The site to be covered on this DUF370 domain-containing protein from Natranaerobius is a patchwork of greasy and charged surface. Aromatic and aliphatic side chains from its strands and helices lie close to several acidic groups, so a nanobody has to bury the former without stripping the latter of water or hydrogen-bonding partners. Every structure and outcome here is computed, and no measured affinity supports any of them.

The target sequence is: MFVHIGDNIVLPIKEIVGIFDISVLEDKATRDFLKISEEEGFVKNNKYDNRERSFVLTGQNIYFSPITSVTLKKRIEKIYNQQDGDLFEQEEEDEIDNT

The starting nanobody is: QVQLVESGGGLVQAGGSLRLSCAASGSTFSNLIMGWYRQAPGKQRDFLAVIWGEGMPLYADSVKGRFTISRDNAKNTAYLQMNSLKVEDTAVYYCAAIDFLSSGLSYWGQGTQVTVSS

The two are predicted to dock like this:
Amino acid sequence: MFVHIGDNIVLPIKEIVGIFDISVLEDKATRDFLKISEEEGFVKNNKYDNRERSFVLTGQNIYFSPITSVTLKKRIEKIYNQQDGDLFEQEEEDEIDNT
Amino acid sequence: QVQLVESGGGLVQAGGSLRLSCAASGSTFSNLIMGWYRQAPGKQRDFLAVIWGEGMPLYADSVKGRFTISRDNAKNTAYLQMNSLKVEDTAVYYCAAIDFLSSGLSYWGQGTQVTVSS
């Protein structure tokens, strides 16, 4: 099971530890964590172009995404619903991200 | 709401060792990114170490090789093993947690005093 996180990046869902909205960078502990992770080479797609809306934490790496954390979490939920052995796809148009 | 309680601080001679513990409650521990900080009087709170994921630790350069962060998910506890202590390591040590399901809030313990004497 995989999720597309933008910028042609696809991640195995089972490797995702967490998904954070970019606004969490207002928190000092979060900034320190990302800074040391970047210095040690665990941030794989850092662009520094202000288009980031989230970052995705895996067991080994960190990825910035132009997609909001809310939208990414909803994509994962839909994938799990399909995986329950039921091709259960409902056209719920009200799931559009709004931050 | 995450609550953090540090323990294991105290007085130790230079060259000695201490192990700090940080007990966490109020969230699923495996969802936490755990970190350690210290603050000497009149200085900023300095980052020391962080552990996330499957136990992948990262360290500030000042403590690499001397300090080891670890976690025990069964006990909801993070640890900081401090070896080869120096007088310069004297500070209040704080445990921090980031709940990656929260909206960017970090949580802090009360701190535990570590005093390294020559």

Residues are numbered sequentially along each chain, not by an antibody scheme. In the starting model, the binder's Ile33 (CDR1), Trp52 (CDR2), and Ile98 and Phe100 (CDR3) cover a hydrophobic patch that includes the target's Phe20, Phe33 and Leu57. The framework supplies polar links, from Tyr37 to the target's Asp32 and from Lys64 to its Glu40. Each trial alters the best design so far, the incumbent, and is compared with it.

The first trial changes Leu105 to Tyr in CDR3, and the design ranks higher. The leucine only grazes the target's Asp27, whereas the tyrosine lies against Val24, Glu26 and Asp27 and hydrogen-bonds to Glu26. A ring with a polar tip plausibly suits this partly greasy, partly acidic edge. The binder's Tyr37 and Arg45 also pick up the target's Lys28, and Tyr105 is carried forward.

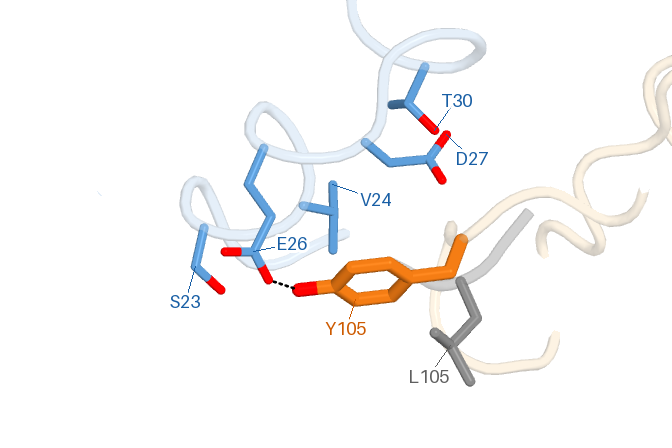
Leu105 to Tyr, with the old side chain in gray, the new one in orange, and target residues including Val24, Glu26 and Asp27 in blue. Only one of the repeated predictions is pictured each time, with dashes for its possible hydrogen bonds; some don't hold up in repeat predictions, and the text doesn't count them.

Trial 2 pairs Trp52 to Tyr with Tyr105 to His and is inferior by the score. In the incumbent, the tryptophan spans the target's Phe33, Leu57, the Gly59 to Asn61 loop and Ile62. Tyrosine keeps Phe33 and Leu57 and hydrogen-bonds to the backbone of Thr58, but gives up the rest. Histidine, meanwhile, does little more than brush the target's Asp27. Both smaller rings cover less surface, so either could be responsible.

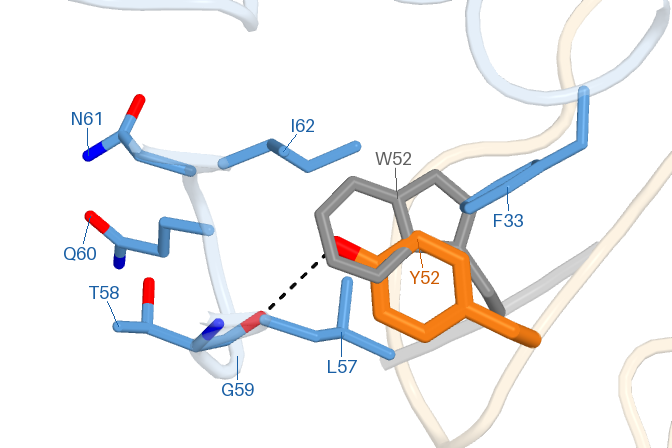
Trp52 to Tyr beside the target's Phe33, Leu57, Thr58 and Ile62.

Trial 3 combines Trp52 to Tyr with Ile98 to Met and ranks far lower. The incumbent's Ile98 rests on the target's Ala29 and Thr30, but the variant cannot be placed on the target with confidence, so there are no new contacts to interpret.

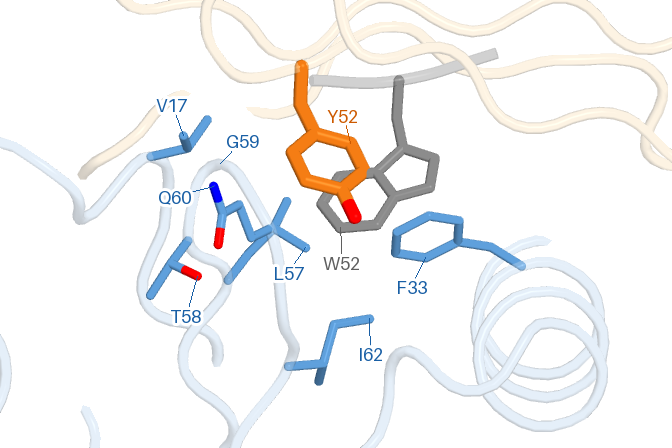
Trp52 to Tyr, shown with the target's Phe33, Leu57 and Gly59.

Leu58 to Ile, in CDR2, is predicted to weaken binding in trial 4. Both isomers touch the target's Ile36, Ser37, Glu40 and Phe42. Elsewhere, Trp52 gains the target's Phe42, but the framework loses its links to Lys28, and the binder's Phe47 leaves Asp32. Branching nearer the backbone may shift how the nanobody sits, though the local contacts offer no explanation.

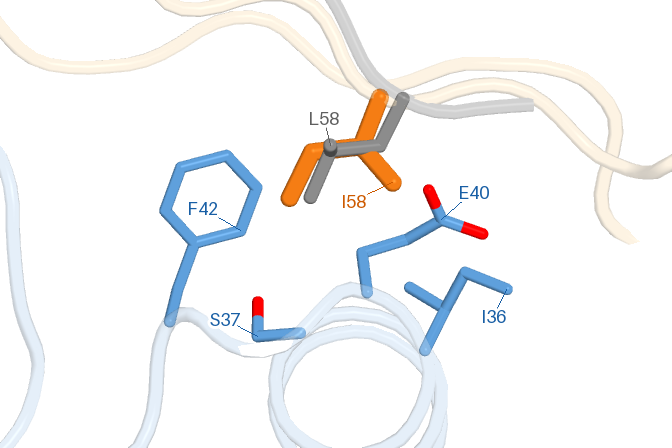
Leu58 to Ile among the target's Ile36, Ser37, Glu40 and Phe42.

With Tyr105 to Ser, trial 5 ranks lower. Serine makes no lasting contact where the tyrosine reached the target's Val24, Glu26 and Asp27. The neighbouring Gly104 and Ser106 also lose their backbone hydrogen bonds to the target's Thr30 and Asp27, respectively. A hydroxyl without the ring's reach seems insufficient, and the ring may help hold this stretch of CDR3 in place.

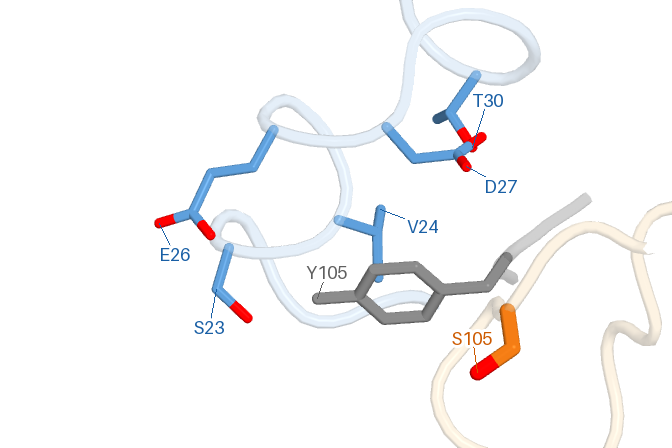
Tyr105 to Ser near the target's Val24, Glu26 and Asp27.

Trial 6 makes Trp52 to Phe together with Ile98 to Gly, and the result is far inferior by the score. One substitution shrinks the ring over the target's Phe33 and Leu57, and the other removes the side chain over Ala29 and Thr30. No reliable complex emerges, and the damage cannot be apportioned.

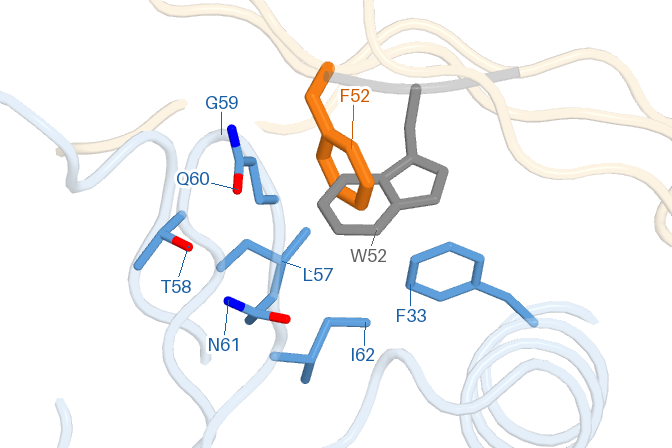
Trp52 to Phe with the target's Phe33, Leu57 and Ile62.

In trial 7, Gly53 to Phe in CDR2 is predicted to strengthen binding. Glycine scarcely meets the target's Gly59, while the new ring lies against Val17, Leu57 and Gly59, and the binder's Phe100 gains the target's Thr30 and Phe55. The likely benefit is burial of hydrophobic strand surface that glycine has no side chain to reach. Phe53 joins Tyr105 in the incumbent.

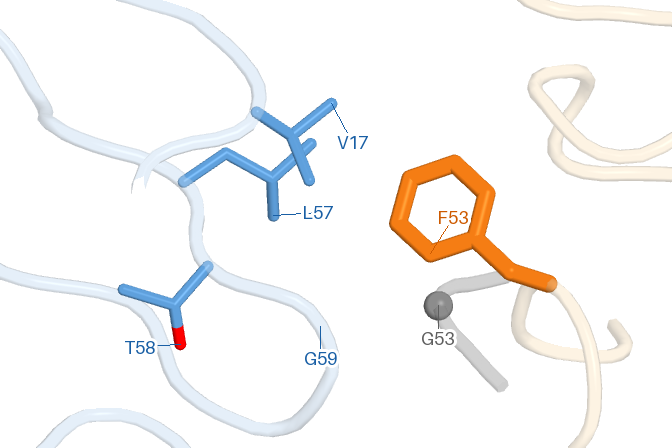
Gly53 to Phe beside the target's Val17, Leu57 and Gly59.

Trial 8, Ile33 to Leu with Gly104 to Asp, ranks far lower. Leucine meets the target's Phe33 just as isoleucine does. Aspartate, however, loses the glycine's backbone hydrogen bond to the target's Thr30 and finds no stable partner, while Tyr105 lets go of Val24 and its bond to Glu26. The contacts cast suspicion on position 104, although this pair does not isolate it.

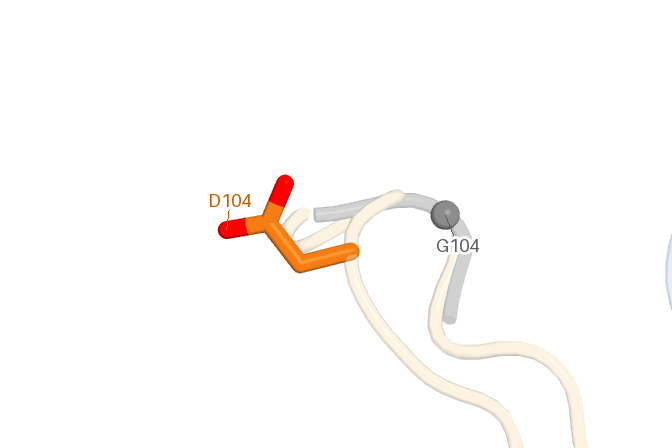
Gly104 to Asp, with the old binder superposed on the new pose and no target residue near enough to draw.

After Ile98 to Leu, the design in trial 9 is predicted to bind much more weakly. Either residue touches the target's Ala29, Thr30 and Phe33, and the only contact lost is between the binder's Phe53 and the target's Gly59. That hardly accounts for so large a drop. Isoleucine's particular shape may matter to the fit or to the conformation of CDR3.

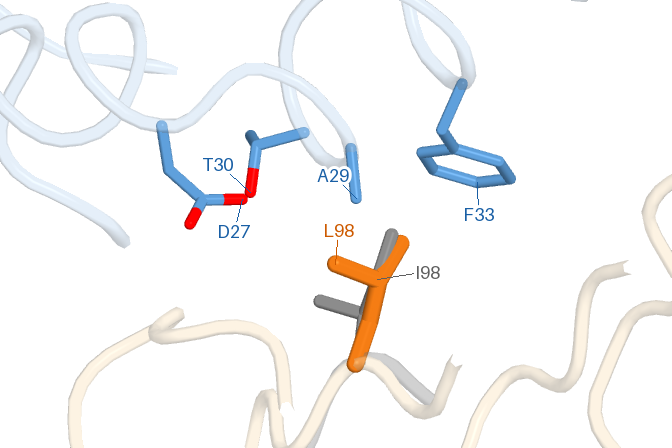
Ile98 to Leu against the target's Ala29, Thr30 and Phe33.

Ile33 to Val and Gly104 to Ser together make trial 10 inferior by the score. Valine preserves the contact with the target's Phe33. Serine trades the backbone hydrogen bond to the target's Thr30 for a touch on Val24, while Tyr105 loses Val24 and Phe100 loses Thr30. This looks like a rearrangement of CDR3, but either substitution could contribute.

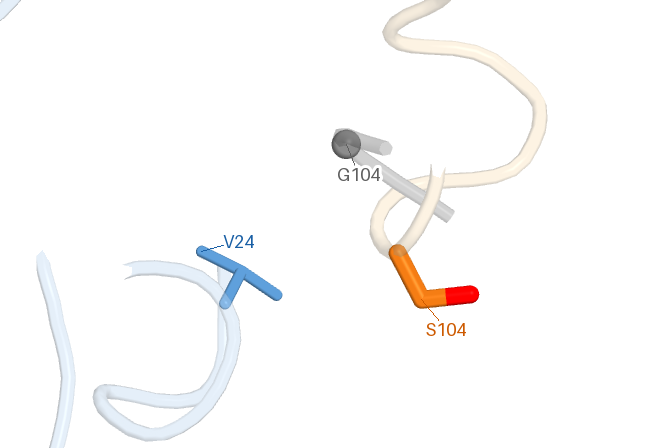
Gly104 to Ser near the target's Val24, with the old binder superposed on the new pose.

Trial 11 couples Ile33 to Val with Leu101 to Phe and is superior by the score. Valine again stays on the target's Phe33. In CDR3, Leu101 has no persistent contact, whereas phenylalanine reaches the target's Val17, next to the binder's Phe53. Extra hydrophobic coverage is a reasonable explanation, though neither substitution is tested alone. Both pass into the incumbent.

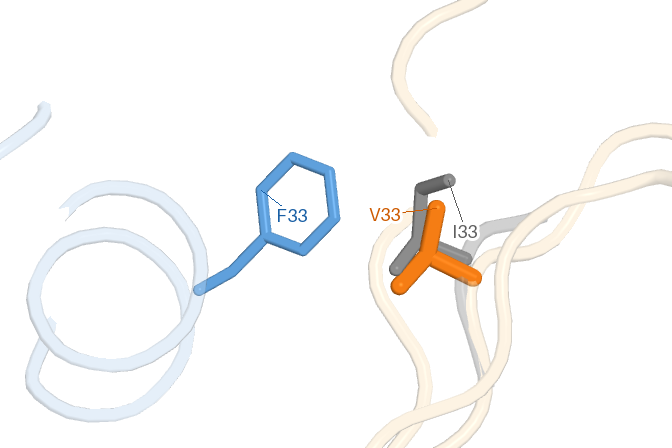
Ile33 to Val beside the target's Phe33.

On this background, trial 12 makes Gly104 to Ser by itself and ranks far lower. The backbone hydrogen bond to the target's Thr30 disappears, serine establishes nothing steady in return, and the backbone of Ser106 releases the target's Asp27. Here the loss belongs to position 104. Glycine probably allows a backbone conformation or close approach that even a small side chain disturbs.

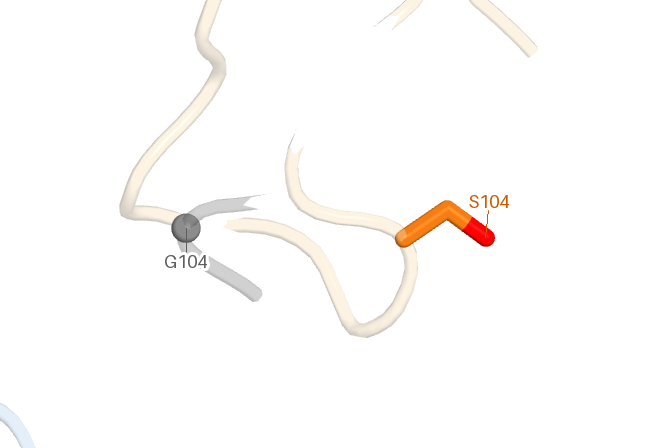
Gly104 to Ser, with the old binder overlaid on the new pose and no target residue within drawing range.

Trial 13 introduces Phe53 to Met and Gly104 to Ile, which together are predicted to weaken binding greatly. Methionine retains the target's Val17 but not Leu57. Isoleucine reaches the target's Val24 at the expense of the bond to Thr30, and Ile98 loses Thr30 too. The pattern at position 104 is familiar, leaving the methionine's share uncertain.

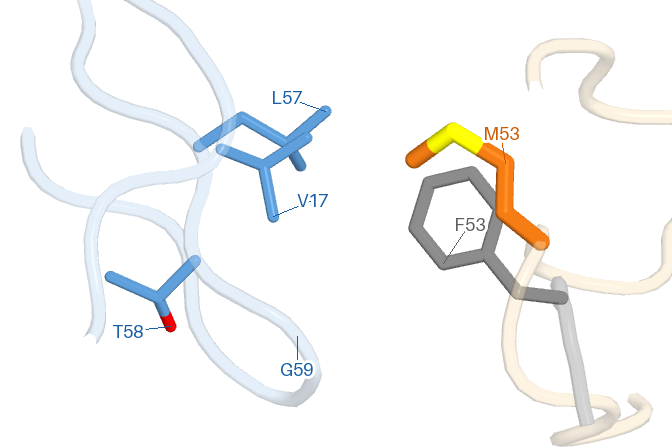
Phe53 to Met with the target's Val17, Leu57 and Gly59.

Trp52 to Phe plus Gly104 to Ser, in trial 14, is far inferior by the score. The modelled placement is too uncertain to show what becomes of the tryptophan's broad footprint or the glycine's bond to the target's Thr30. Since the serine alone is very costly, this says little about the phenylalanine.

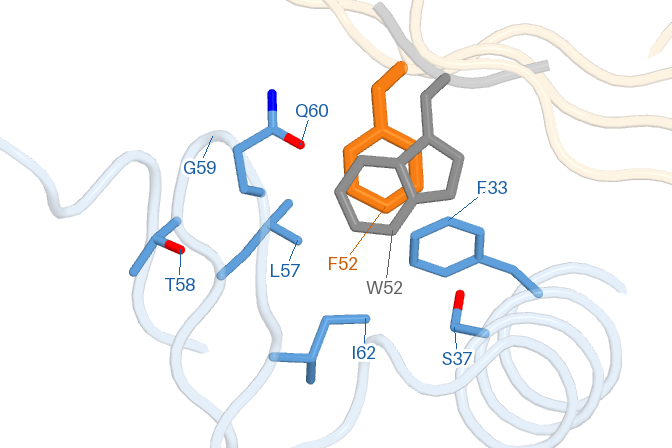
Trp52 to Phe near the target's Phe33, Leu57 and Gln60.

In trial 15, Phe100 to Ile with Gly104 to Leu ranks far lower. The incumbent's Phe100 sits among the target's Phe20, Thr30, Phe33, Phe55 and Leu57; isoleucine keeps only Phe20 and adds Val17. Leucine touches the target's Val24 but forfeits the bond to Thr30, and Tyr105 loses Val24 and Asp27. Poorer filling of the aromatic patch and a displaced loop may both contribute.

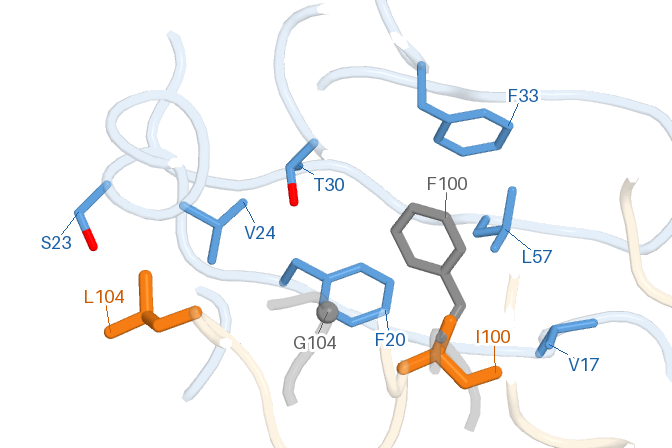
Phe100 to Ile and Gly104 to Leu, with the target's Val17, Phe20, Val24, Thr30 and Phe33.

Trial 16 joins Trp52 to Thr with Ser106 to Lys and is predicted to bind far more weakly. Threonine is much smaller than the indole, and lysine lacks the hydroxyl with which Ser106 hydrogen-bonds to the target's Asp27. A positive charge might seem apt near an aspartate, but without a trustworthy model of the complex, no salt bridge can be claimed.

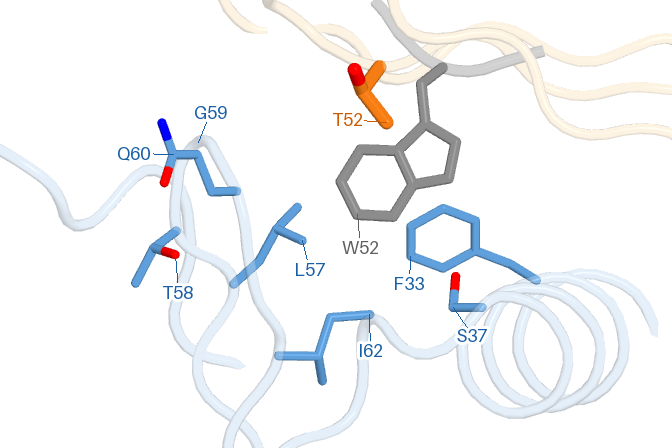
Trp52 to Thr beside the target's Phe33, Leu57 and Ile62.

Trial 17 isolates Trp52 to Phe, and the design ranks lower. Phenylalanine holds the target's Phe33 but relinquishes Phe42, Leu57, the Gly59 to Asn61 loop and Ile62. The binder's Phe53 also loses the target's Leu57, and Leu58 loses Ser37. Aromatic character alone appears insufficient, presumably because it takes the larger indole to bridge helix, strand and loop.

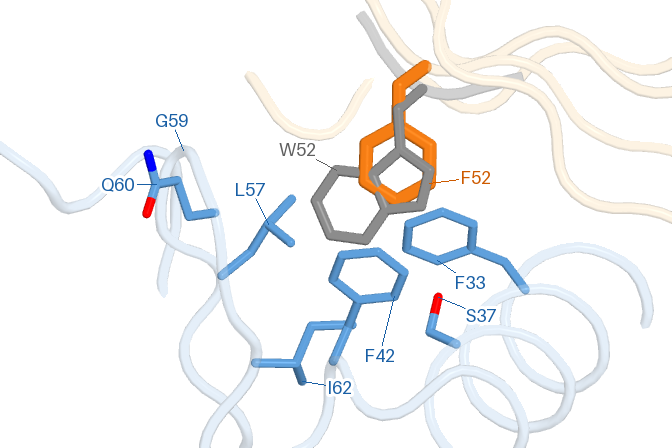
Trp52 to Phe with the target's Phe33, Phe42, Leu57 and Ile62.

The best design overall is that of trial 11, carrying Ile33 to Val, Gly53 to Phe, Leu101 to Phe and Leu105 to Tyr. It ranks far higher than the start, and its interface is predicted with confidence.

Its sequence is: QVQLVESGGGLVQAGGSLRLSCAASGSTFSNLVMGWYRQAPGKQRDFLAVIWFEGMPLYADSVKGRFTISRDNAKNTAYLQMNSLKVEDTAVYYCAAIDFFSSGYSYWGQGTQVTVSS

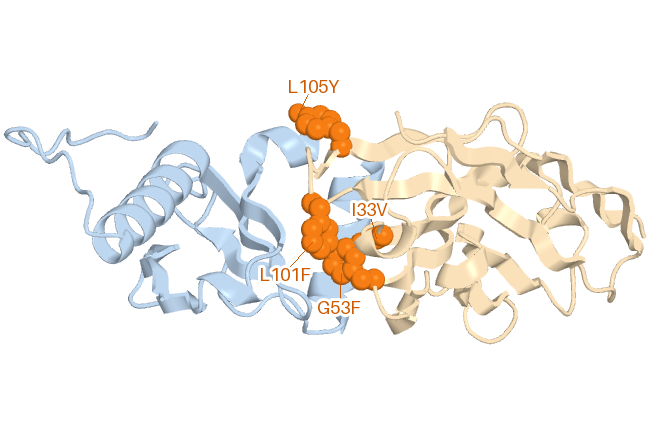
The whole final complex, with the target in pale blue, the binder in pale orange, and side chains that differ from the start as orange spheres.

For this target, the predictions favor broad aromatic coverage of the hydrophobic patch. That means tryptophan at binder position 52, reaching from the target's Phe33 to Leu57 and the adjoining loop, and phenylalanine at 53, over Val17 and Leu57. Phe100 among the target's aromatics and Phe101 on Val17 fit the same picture, though their individual contributions are untested. At the acidic edge, the predictions favor tyrosine at 105, which retains the target's Val24 and Asp27 in the final model but not its earlier bond to Glu26. It is flanked by Gly104, whose backbone bonds to the target's Thr30, and Ser106, which bonds to Asp27.

Aliphatic shape also counts, with isoleucine favored at binder position 98 and leucine at 58, while valine is accommodated at 33. The framework links from Tyr37, Arg45 and Lys64 to the target's Asp32, Lys28 and Glu40 complete the modelled interface but are never varied directly. The predictions argue against shrinking position 52 or 105, exchanging isomers at 58 or 98, and putting a side chain at 104, even one that finds a new contact.